Q: How does a small helical protein hold on to a surface crowded with glutamates? Their carboxylates are comfortable in water, and the nonpolar side chains beside them offer only a modest patch to cover. That is the problem posed by this site on cytochrome c from Ekhidna, whose sequence here may be just one domain of the protein.

The target: MKYASLLFLVVSLFSCSQKKKKKEVEAYPVLETMGYYQRFSQKLWLAGINKNWELADFYTHELEEVTEHLIEGDVIHDDYNLSNLTVQMLLPKIEKVEEAIRQKDEVLFLDNYKLMISSCNLCHNTTKHNFIKITTPNDSSIWNQNFSLD

The starting design, a 91-residue minibinder: MSRREELRELRRILREFLRRVRRDPSSQQRQLIEFYRRIRRFPFSPASRRRLRRLFLRFYRSLVNSGELTRAQVRRVARAFLAVFRRALRD

A model of the two together, with the target as the first chain:
Amino acid sequence: MKYASLLFLVVSLFSCSQKKKKKEVEAYPVLETMGYYQRFSQKLWLAGINKNWELADFYTHELEEVTEHLIEGDVIHDDYNLSNLTVQMLLPKIEKVEEAIRQKDEVLFLDNYKLMISSCNLCHNTTKHNFIKITTPNDSSIWNQNFSLD
Amino acid sequence: MSRREELRELRRILREFLRRVRRDPSSQQRQLIEFYRRIRRFPFSPASRRRLRRLFLRFYRSLVNSGELTRAQVRRVARAFLAVFRRALRD
Repeated sequence: MKYASLLFLVVSLFSCSQKKKKKEVEAYPVLETMGYYQRFSQKLWLAGINKNWELADFYTHELEEVTEHLIEGDVIHDDYNLSNLTVQMLLPKIEKVEEAIRQKDEVLFLDNYKLMISSCNLCHNTTKHNFIKITTPNDSSIWNQNFSLD
Repeated sequence: MSRREELRELRRILREFLRRVRRDPSSQQRQLIEFYRRIRRFPFSPASRRRLRRLFLRFYRSLVNSGELTRAQVRRVARAFLAVFRRALRD
């Protein structure tokens, strides 16, 4: 626990710096944003493997909305501009998934979704967060939602 | 606020964006974000909000990729948003 005091001091220094230069949007937390990406990308997968293309389309728009909010925050995290990285690495892959949905092409959806997941991990590696590995979802039971057309 | 007042205000916000990026081209990224925040507050339908979001995301990505939009590209941004504003107010 000796390092708890040092960690608190470092956090305090960042807080003081942000207070002195407080013109930036500080209200868009990175972890909350990643939580929204996780929630909507999981539901996107579940909708698509059930060929519920209307529901899948809805979740691609939610992913675009999350990206919009990240951009509005203009977040620099550990010297990385996350909004720029996201629009360069993730947004094109979201658009490819949306294209597969428009075509109602199950094979293309599966392939493009996996490429989207790869871009999530690429960004984590680029920002020195390689210990975070995103995969395709394995289980829908935690969502009290019907993803089928029925 | 009436539909005509909304269009006038949206046009004013667009002209302000154009003036600011002309005055300082290095501010394009910040100004595009601020422009979008201002117009998003208007009571657009869900369909119009989707069109605006996609337009914003496409121009933002183009700006990130190129580093700076040309004057022609900035004019295309302005025309594209204005077209969506007019469509939204007919809905």

A: The starting design meets the site with its second and third helices. Binder Arg40, Arg53 and Arg54 pair with target glutamates, while binder Ile33, Phe56, Leu57 and Tyr60 cover a patch formed by target Thr67, Ile71, Val87 and Leu91. All the structures and outcomes described here are computed predictions for the interface, and none is a measurement. Each candidate is built from the incumbent, the best design so far, and compared with it.

Q: What does p.Arg40Lys do, in the binder's second helix?

A: Predicted affinity rises. Arg40 forms salt bridges with target Glu68 and Glu72, and Lys40 keeps the same partners. Lysine carries its charge on a compact ammonium group, which may fit between these carboxylates more easily than a broad guanidinium, though the contacts alone do not explain the gain. This candidate becomes the incumbent.

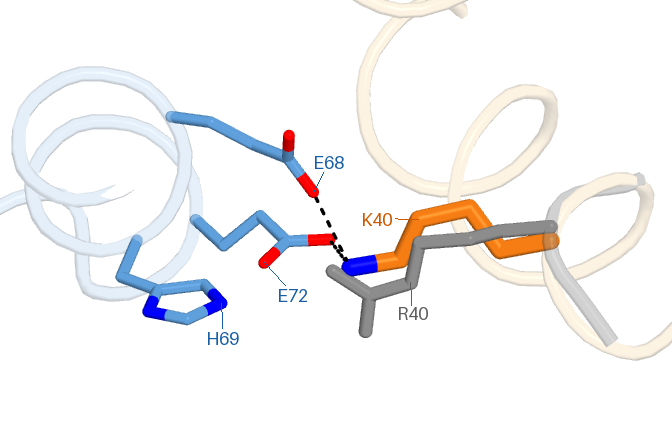
The replacement p.Arg40Lys near target Glu68, His69 and Glu72, with the old binder laid onto the new pose, the old side chain gray, the new one orange and target residues blue. Throughout, dashed lines are the polar contacts of just the one model drawn; only those that persist from model to model count as bonds in the text.

Q: And p.Asn65Gln, in the third helix?

A: Predicted affinity holds steady. Binder Asn65 only grazes target Gln88, and the longer amide does no more. A salt bridge appears elsewhere, between binder Arg58 and target Glu95, without a net benefit. Asn65 stays.

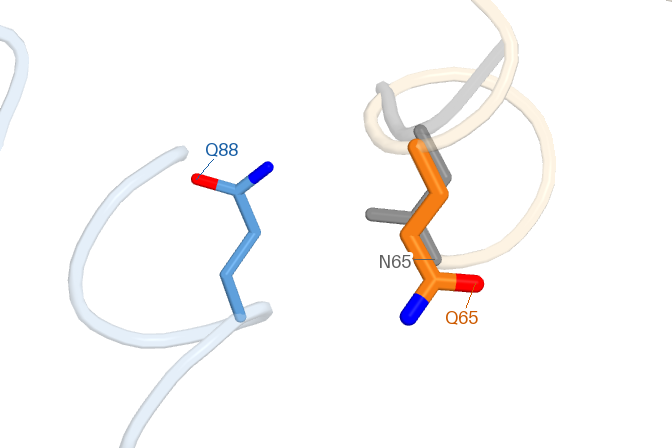
The replacement p.Asn65Gln beside target Gln88.

Q: What about reversing a charge with p.Glu68Lys?

A: No real change in binding is predicted. This is the binder's own Glu68, which sits in a loop, and neither it nor the lysine makes lasting contact with the target. Binder Leu57 loses its contact with target Thr67, at no evident cost. Positive charge added here seems too remote to help, and the replacement is dropped.

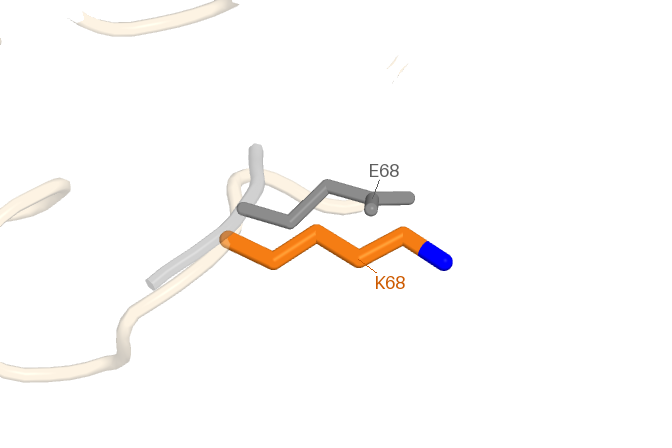
The replacement p.Glu68Lys, with no target residue near enough to be drawn.

Q: Next door in that loop, how does p.Gly67Ser fare?

A: It leaves predicted affinity about where it is. Binder Gly67 has no stable partner on the target, and serine's hydroxyl finds none either. The incumbent keeps its glycine.

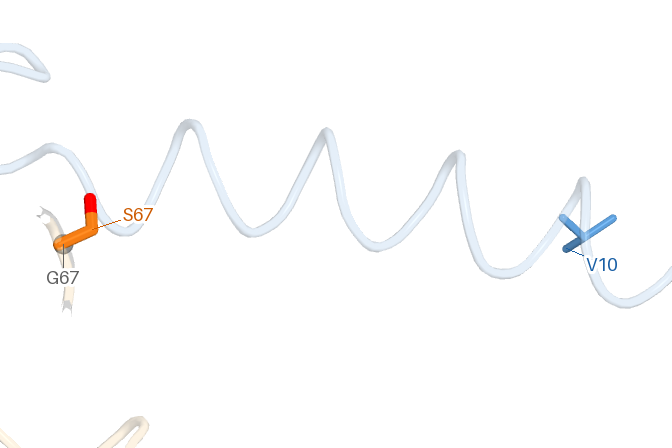
The replacement p.Gly67Ser, shown with target Val10.

Q: What follows from p.Val64Gly, in the third helix?

A: The predicted affinity is essentially unchanged. Binder Val64 rests against target Asn84 and Gln88, which glycine hardly reaches. Nearby, binder Tyr60 gives up its hydrogen bond to target Asn84 and settles against Ser83. Binder Arg61 gains a hydrogen bond to the backbone of target Val87, and binder Arg58 pairs with target Glu95. These adjustments may make up for the missing side chain. Val64 is retained.

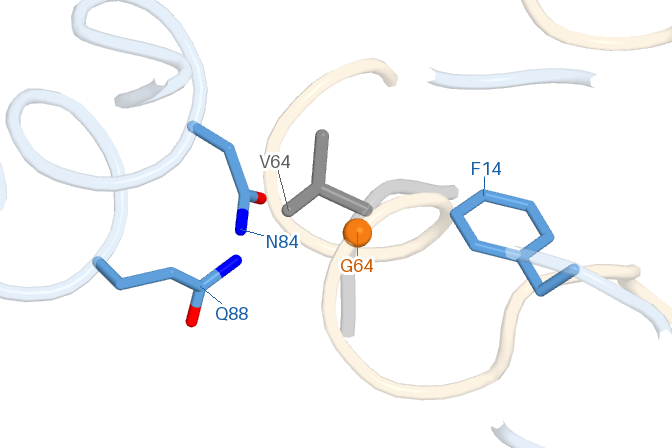
The replacement p.Val64Gly with target Phe14, Asn84 and Gln88.

Q: How does p.Arg53Lys turn out, in the same helix?

A: It is predicted to weaken binding. Binder Arg53 lies across target Glu64, Glu65 and Glu68, making salt bridges with Glu65 and Glu68. Lys53 pairs with Glu64 and Glu65 instead and hydrogen bonds to the side chain and backbone of target His61, so the bridge to Glu68 is lost. Binder Arg50 also loses its hydrogen bond to His61, and binder Leu57 its contact with target Thr67. Arginine's reach and wide, flat charged group probably suit this spread of carboxylates better. Arg53 stays.

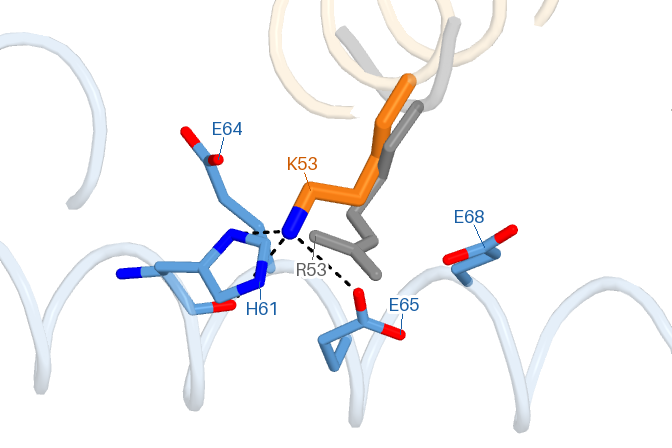
The replacement p.Arg53Lys among target His61, Glu64, Glu65 and Glu68.

Q: One helical turn earlier, what happens with p.Arg50Gln?

A: Binding is predicted to stay much the same. In the incumbent, binder Arg50 makes salt bridges with target Asp57 and Glu98, and both touches and hydrogen bonds to His61. Gln50 still leans on His61 and hydrogen bonds to target Glu64, but cannot form salt bridges. Those ion pairs apparently add little, perhaps because water competes well for them. The incumbent stands.

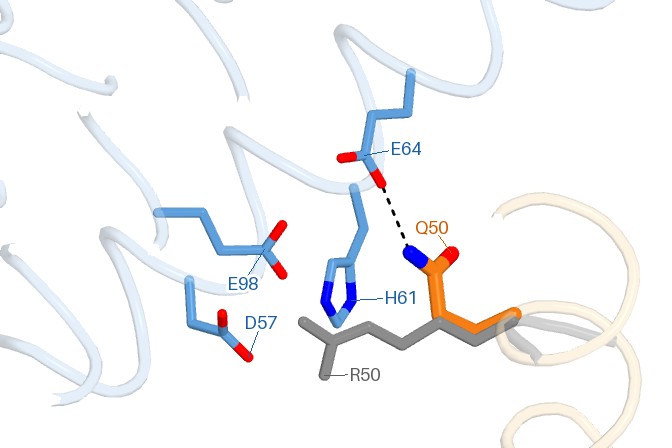
The replacement p.Arg50Gln with target Asp57, His61, Glu64 and Glu98.

Q: Back in the loop, what of p.Gly67Ala?

A: Predicted affinity scarcely moves. Like glycine and serine, alanine at binder position 67 forms no persistent contact with the target. The position seems indifferent among these small residues, and Gly67 remains.

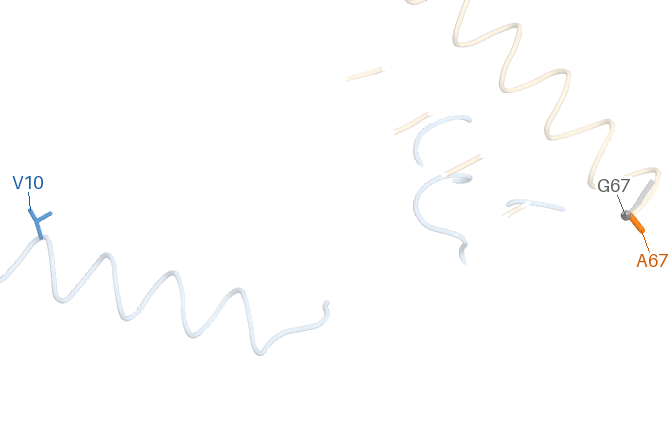
The replacement p.Gly67Ala, shown with target Val10.

Q: What is the effect of p.Lys40Glu?

A: Predicted affinity falls sharply. Binder Lys40 bridges target Glu68 and Glu72, whereas the glutamate variant cannot be placed on the target with any confidence, so it has no reliable contacts to describe. The likely cause is repulsion, with a carboxylate now facing carboxylates. Arginine and lysine are both accommodated here, which points to positive charge as the shared requirement. Lys40 is kept.

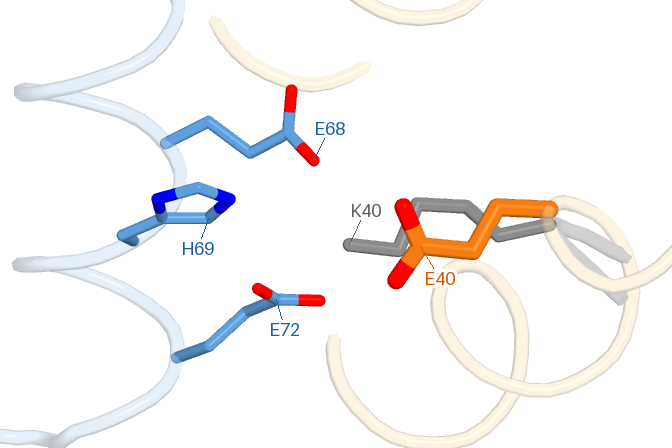
The replacement p.Lys40Glu laid onto the earlier design's pose, near target Glu68, His69 and Glu72.

Q: And p.Ser66His, at the end of the third helix?

A: The prediction is for about equal affinity. Binder Ser66 does not engage the target in any steady way, and neither does the larger imidazole. The replacement is set aside.

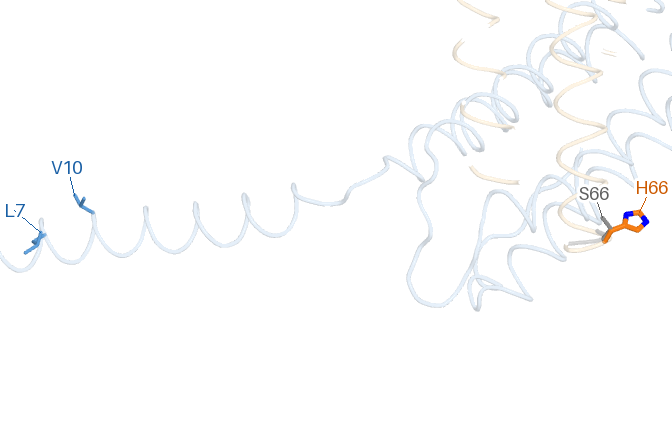
The replacement p.Ser66His with target Leu7 and Val10.

Q: What comes of making p.Arg11Leu and p.Arg54Lys together?

A: The pair is predicted to strengthen binding. Binder position 11, in the first helix, has no regular target contact as arginine or leucine. In the third helix, Lys54 preserves the salt bridges that Arg54 makes with target Glu64 and Glu98. Elsewhere, binder Val64 gains contact with target Val87, while binder Arg50 loses its polar links to target Asp57, His61 and Glu98. The contacts give no clear reason for the gain, and neither replacement can be credited alone. Both pass into the new incumbent.

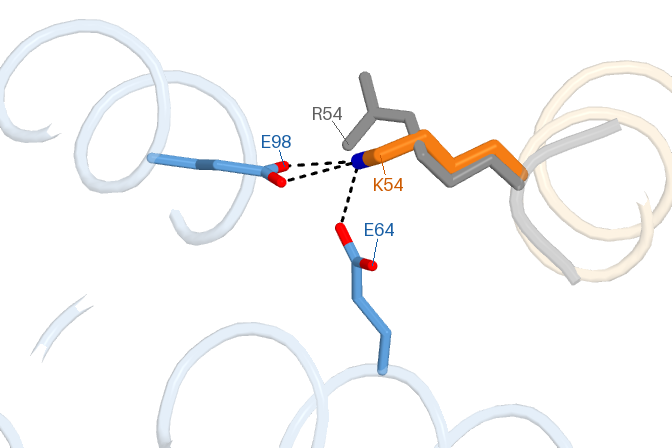
The replacement p.Arg54Lys with target Glu64 and Glu98.

Q: How about p.Tyr36His combined with p.Phe56Met?

A: Together they leave predicted affinity roughly level. Binder Tyr36, in the second helix, lies against target Glu68 and hydrogen bonds to it, and His36 extends both kinds of contact to Glu72. Binder Phe56, in the third helix, presses on target Ile71, which Met56 only brushes. Binder Ile33 shifts from Ile71 to target Asp74, binder Gln29 gains a hydrogen bond to target Asn84, and binder Val64 leaves target Val87. The added hydrogen bonding brings no overall advantage, and the pair is not adopted.

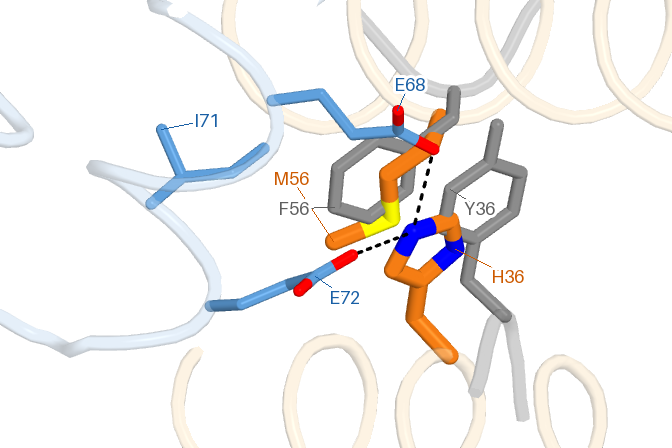
The replacements p.Tyr36His and p.Phe56Met with target Glu68, Ile71 and Glu72.

Q: What do p.Tyr60Leu and p.Val64His do as a pair?

A: They are predicted to weaken binding greatly. Binder Tyr60 covers target Ile71 and Val87 while hydrogen bonding to Ser83 and Asn84. Leu60, shorter and lacking a hydroxyl, keeps only Ile71. His64 still touches target Asn84 and Val87 but loses Gln88. Binder Ile33 and Leu57 also come away from target Ile71 and Thr67, respectively. Since position 64 tolerates glycine, losing the tyrosine is a plausible cause, but a bulky histidine could do harm of its own. Neither replacement is kept.

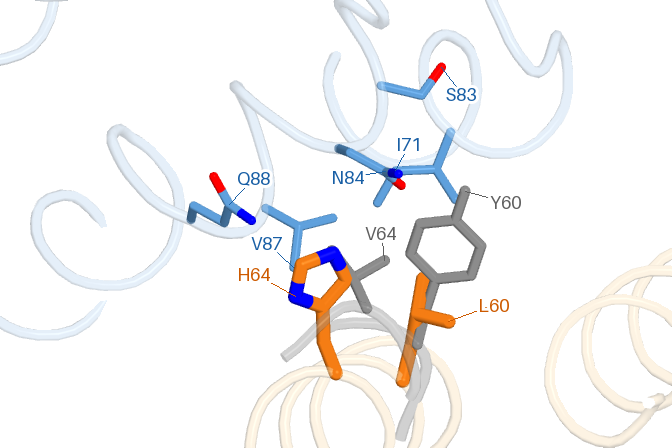
The replacements p.Val64His and p.Tyr60Leu with target Ile71, Ser83, Asn84, Val87 and Gln88.

Q: What does p.Ala72Arg do, in the fourth helix?

A: It makes little difference to predicted affinity. Binder position 72 has no sustained contact with the target, even with arginine's long side chain. A hydrogen bond appears between binder Gln29 and target Asn84, to no clear effect. Ala72 stays.

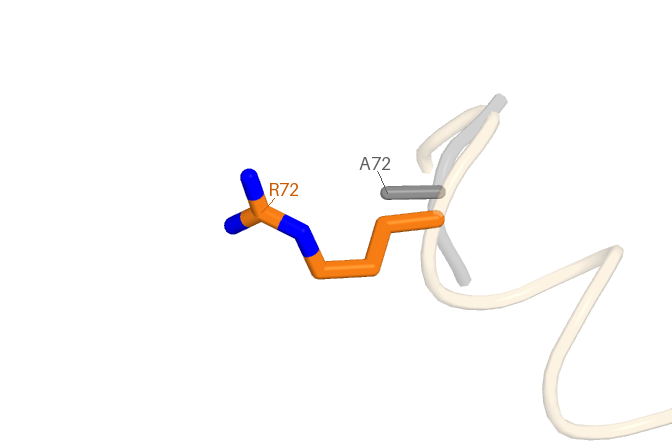
The replacement p.Ala72Arg, with no target residue close enough to be drawn.

Q: And p.Phe56Met on its own?

A: Here predicted affinity rises. The ring of binder Phe56 sits against target Ile71, while Met56 makes only glancing contact. As before, binder Ile33 moves from Ile71 to target Asp74, and binder Gln29 hydrogen bonds to target Asn84. Flexible methionine may let the second helix settle more favorably, so the gain could be indirect. The same replacement gives no predicted gain alongside p.Tyr36His, which suggests that histidine offsets it. Met56 joins the incumbent, with Tyr36 intact.

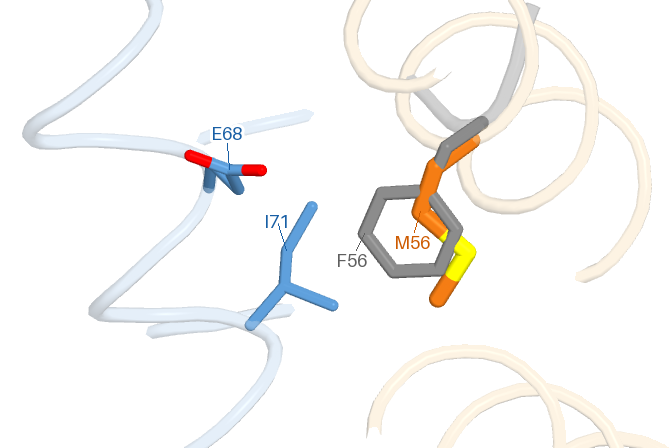
The replacement p.Phe56Met with target Glu68 and Ile71.

Q: What happens with p.Gln29Ser, in the second helix?

A: Predicted affinity is about the same. Binder Gln29 hydrogen bonds to target Asn84, and the shorter serine has no consistent partner. A hydrogen bond from binder Asn65 to target Gln88 disappears too. Both seem dispensable, so the Gln29 bond is unlikely to explain the predicted gain from Met56 by itself. Gln29 is retained.

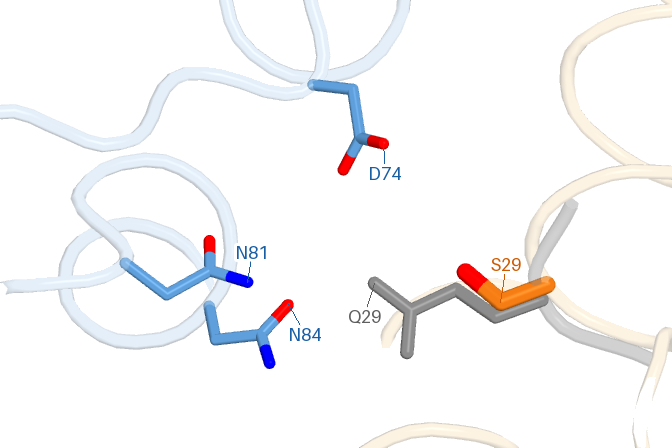
The replacement p.Gln29Ser with target Asp74, Asn81 and Asn84.

Q: How does p.Arg90Ala fare, near the end of the fourth helix?

A: No appreciable shift in affinity is predicted. Neither arginine nor alanine at binder position 90 holds a contact with the target. The bond between binder Asn65 and target Gln88 again lapses without apparent penalty. The incumbent is unchanged.

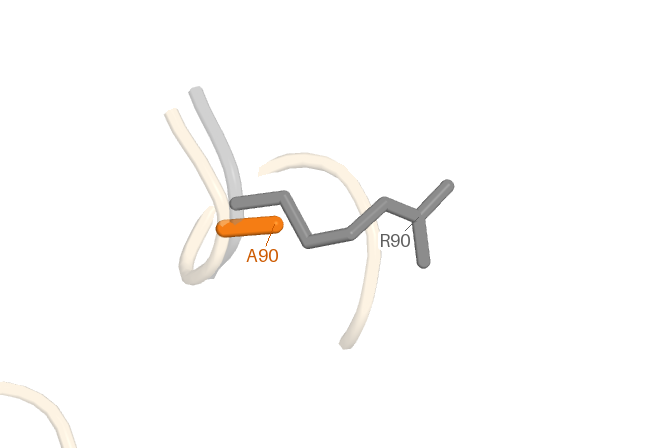
The replacement p.Arg90Ala, with no target residue near enough to be shown.

Q: What about p.Arg53His together with p.Lys54Thr?

A: Predicted affinity falls steeply. In the incumbent, binder Arg53 pairs with target Glu65 and Glu68, and binder Lys54 with target Glu64 and Glu98. The variant yields no trustworthy bound arrangement. Histidine is mostly uncharged at neutral pH and threonine is short and neutral, so this part of the helix probably loses its electrostatic hold. How the damage divides between the replacements is unknown, and both are discarded.

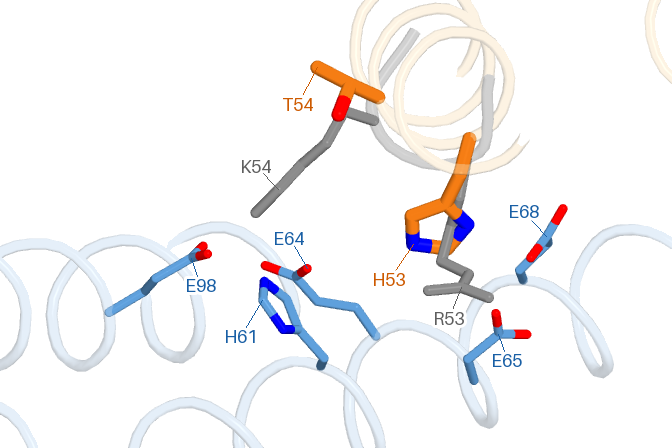
The replacements p.Arg53His and p.Lys54Thr with target His61, Glu64, Glu65, Glu68 and Glu98.

Q: Which design comes out best overall?

A: The one carrying p.Arg11Leu, p.Arg40Lys, p.Arg54Lys and p.Phe56Met. It is predicted to bind far more strongly than the starting design, and its interface is modelled with confidence, although whether it really binds is unknown.

Its sequence: MSRREELRELLRILREFLRRVRRDPSSQQRQLIEFYRRIKRFPFSPASRRRLRKLMLRFYRSLVNSGELTRAQVRRVARAFLAVFRRALRD

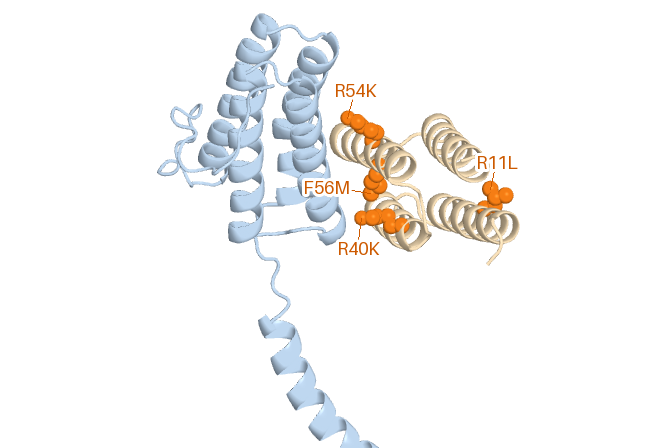
The whole final complex, with the target pale blue, the binder pale orange and the side chains that differ from the start as orange spheres.

Q: So what does this target want from a binder?

A: The predictions favor positive charges placed directly against the target's glutamates, with the side chain matched to each position. Binder position 40 does best with lysine, facing target Glu68 and Glu72. Position 53 prefers arginine to lysine, spanning target Glu65 and Glu68. Position 54 reaches target Glu64 and Glu98 with either, and lysine's advantage is seen only in company with Leu11.

Beside these charges, the favored design covers the target's nonpolar patch with binder Leu57, against Thr67 and Leu91, and binder Tyr60, whose ring lies on Ile71 and Val87 while its hydroxyl reaches Asn84. Flexible methionine is preferred to phenylalanine at binder position 56, with tyrosine kept at 36. The replacements tried at binder positions 29, 50, 65 to 68, 72 and 90 change little. What the predictions warn against is an acidic residue at binder position 40, removing the charges at 53 and 54 together, and trading Tyr60 and Val64 for leucine and histidine.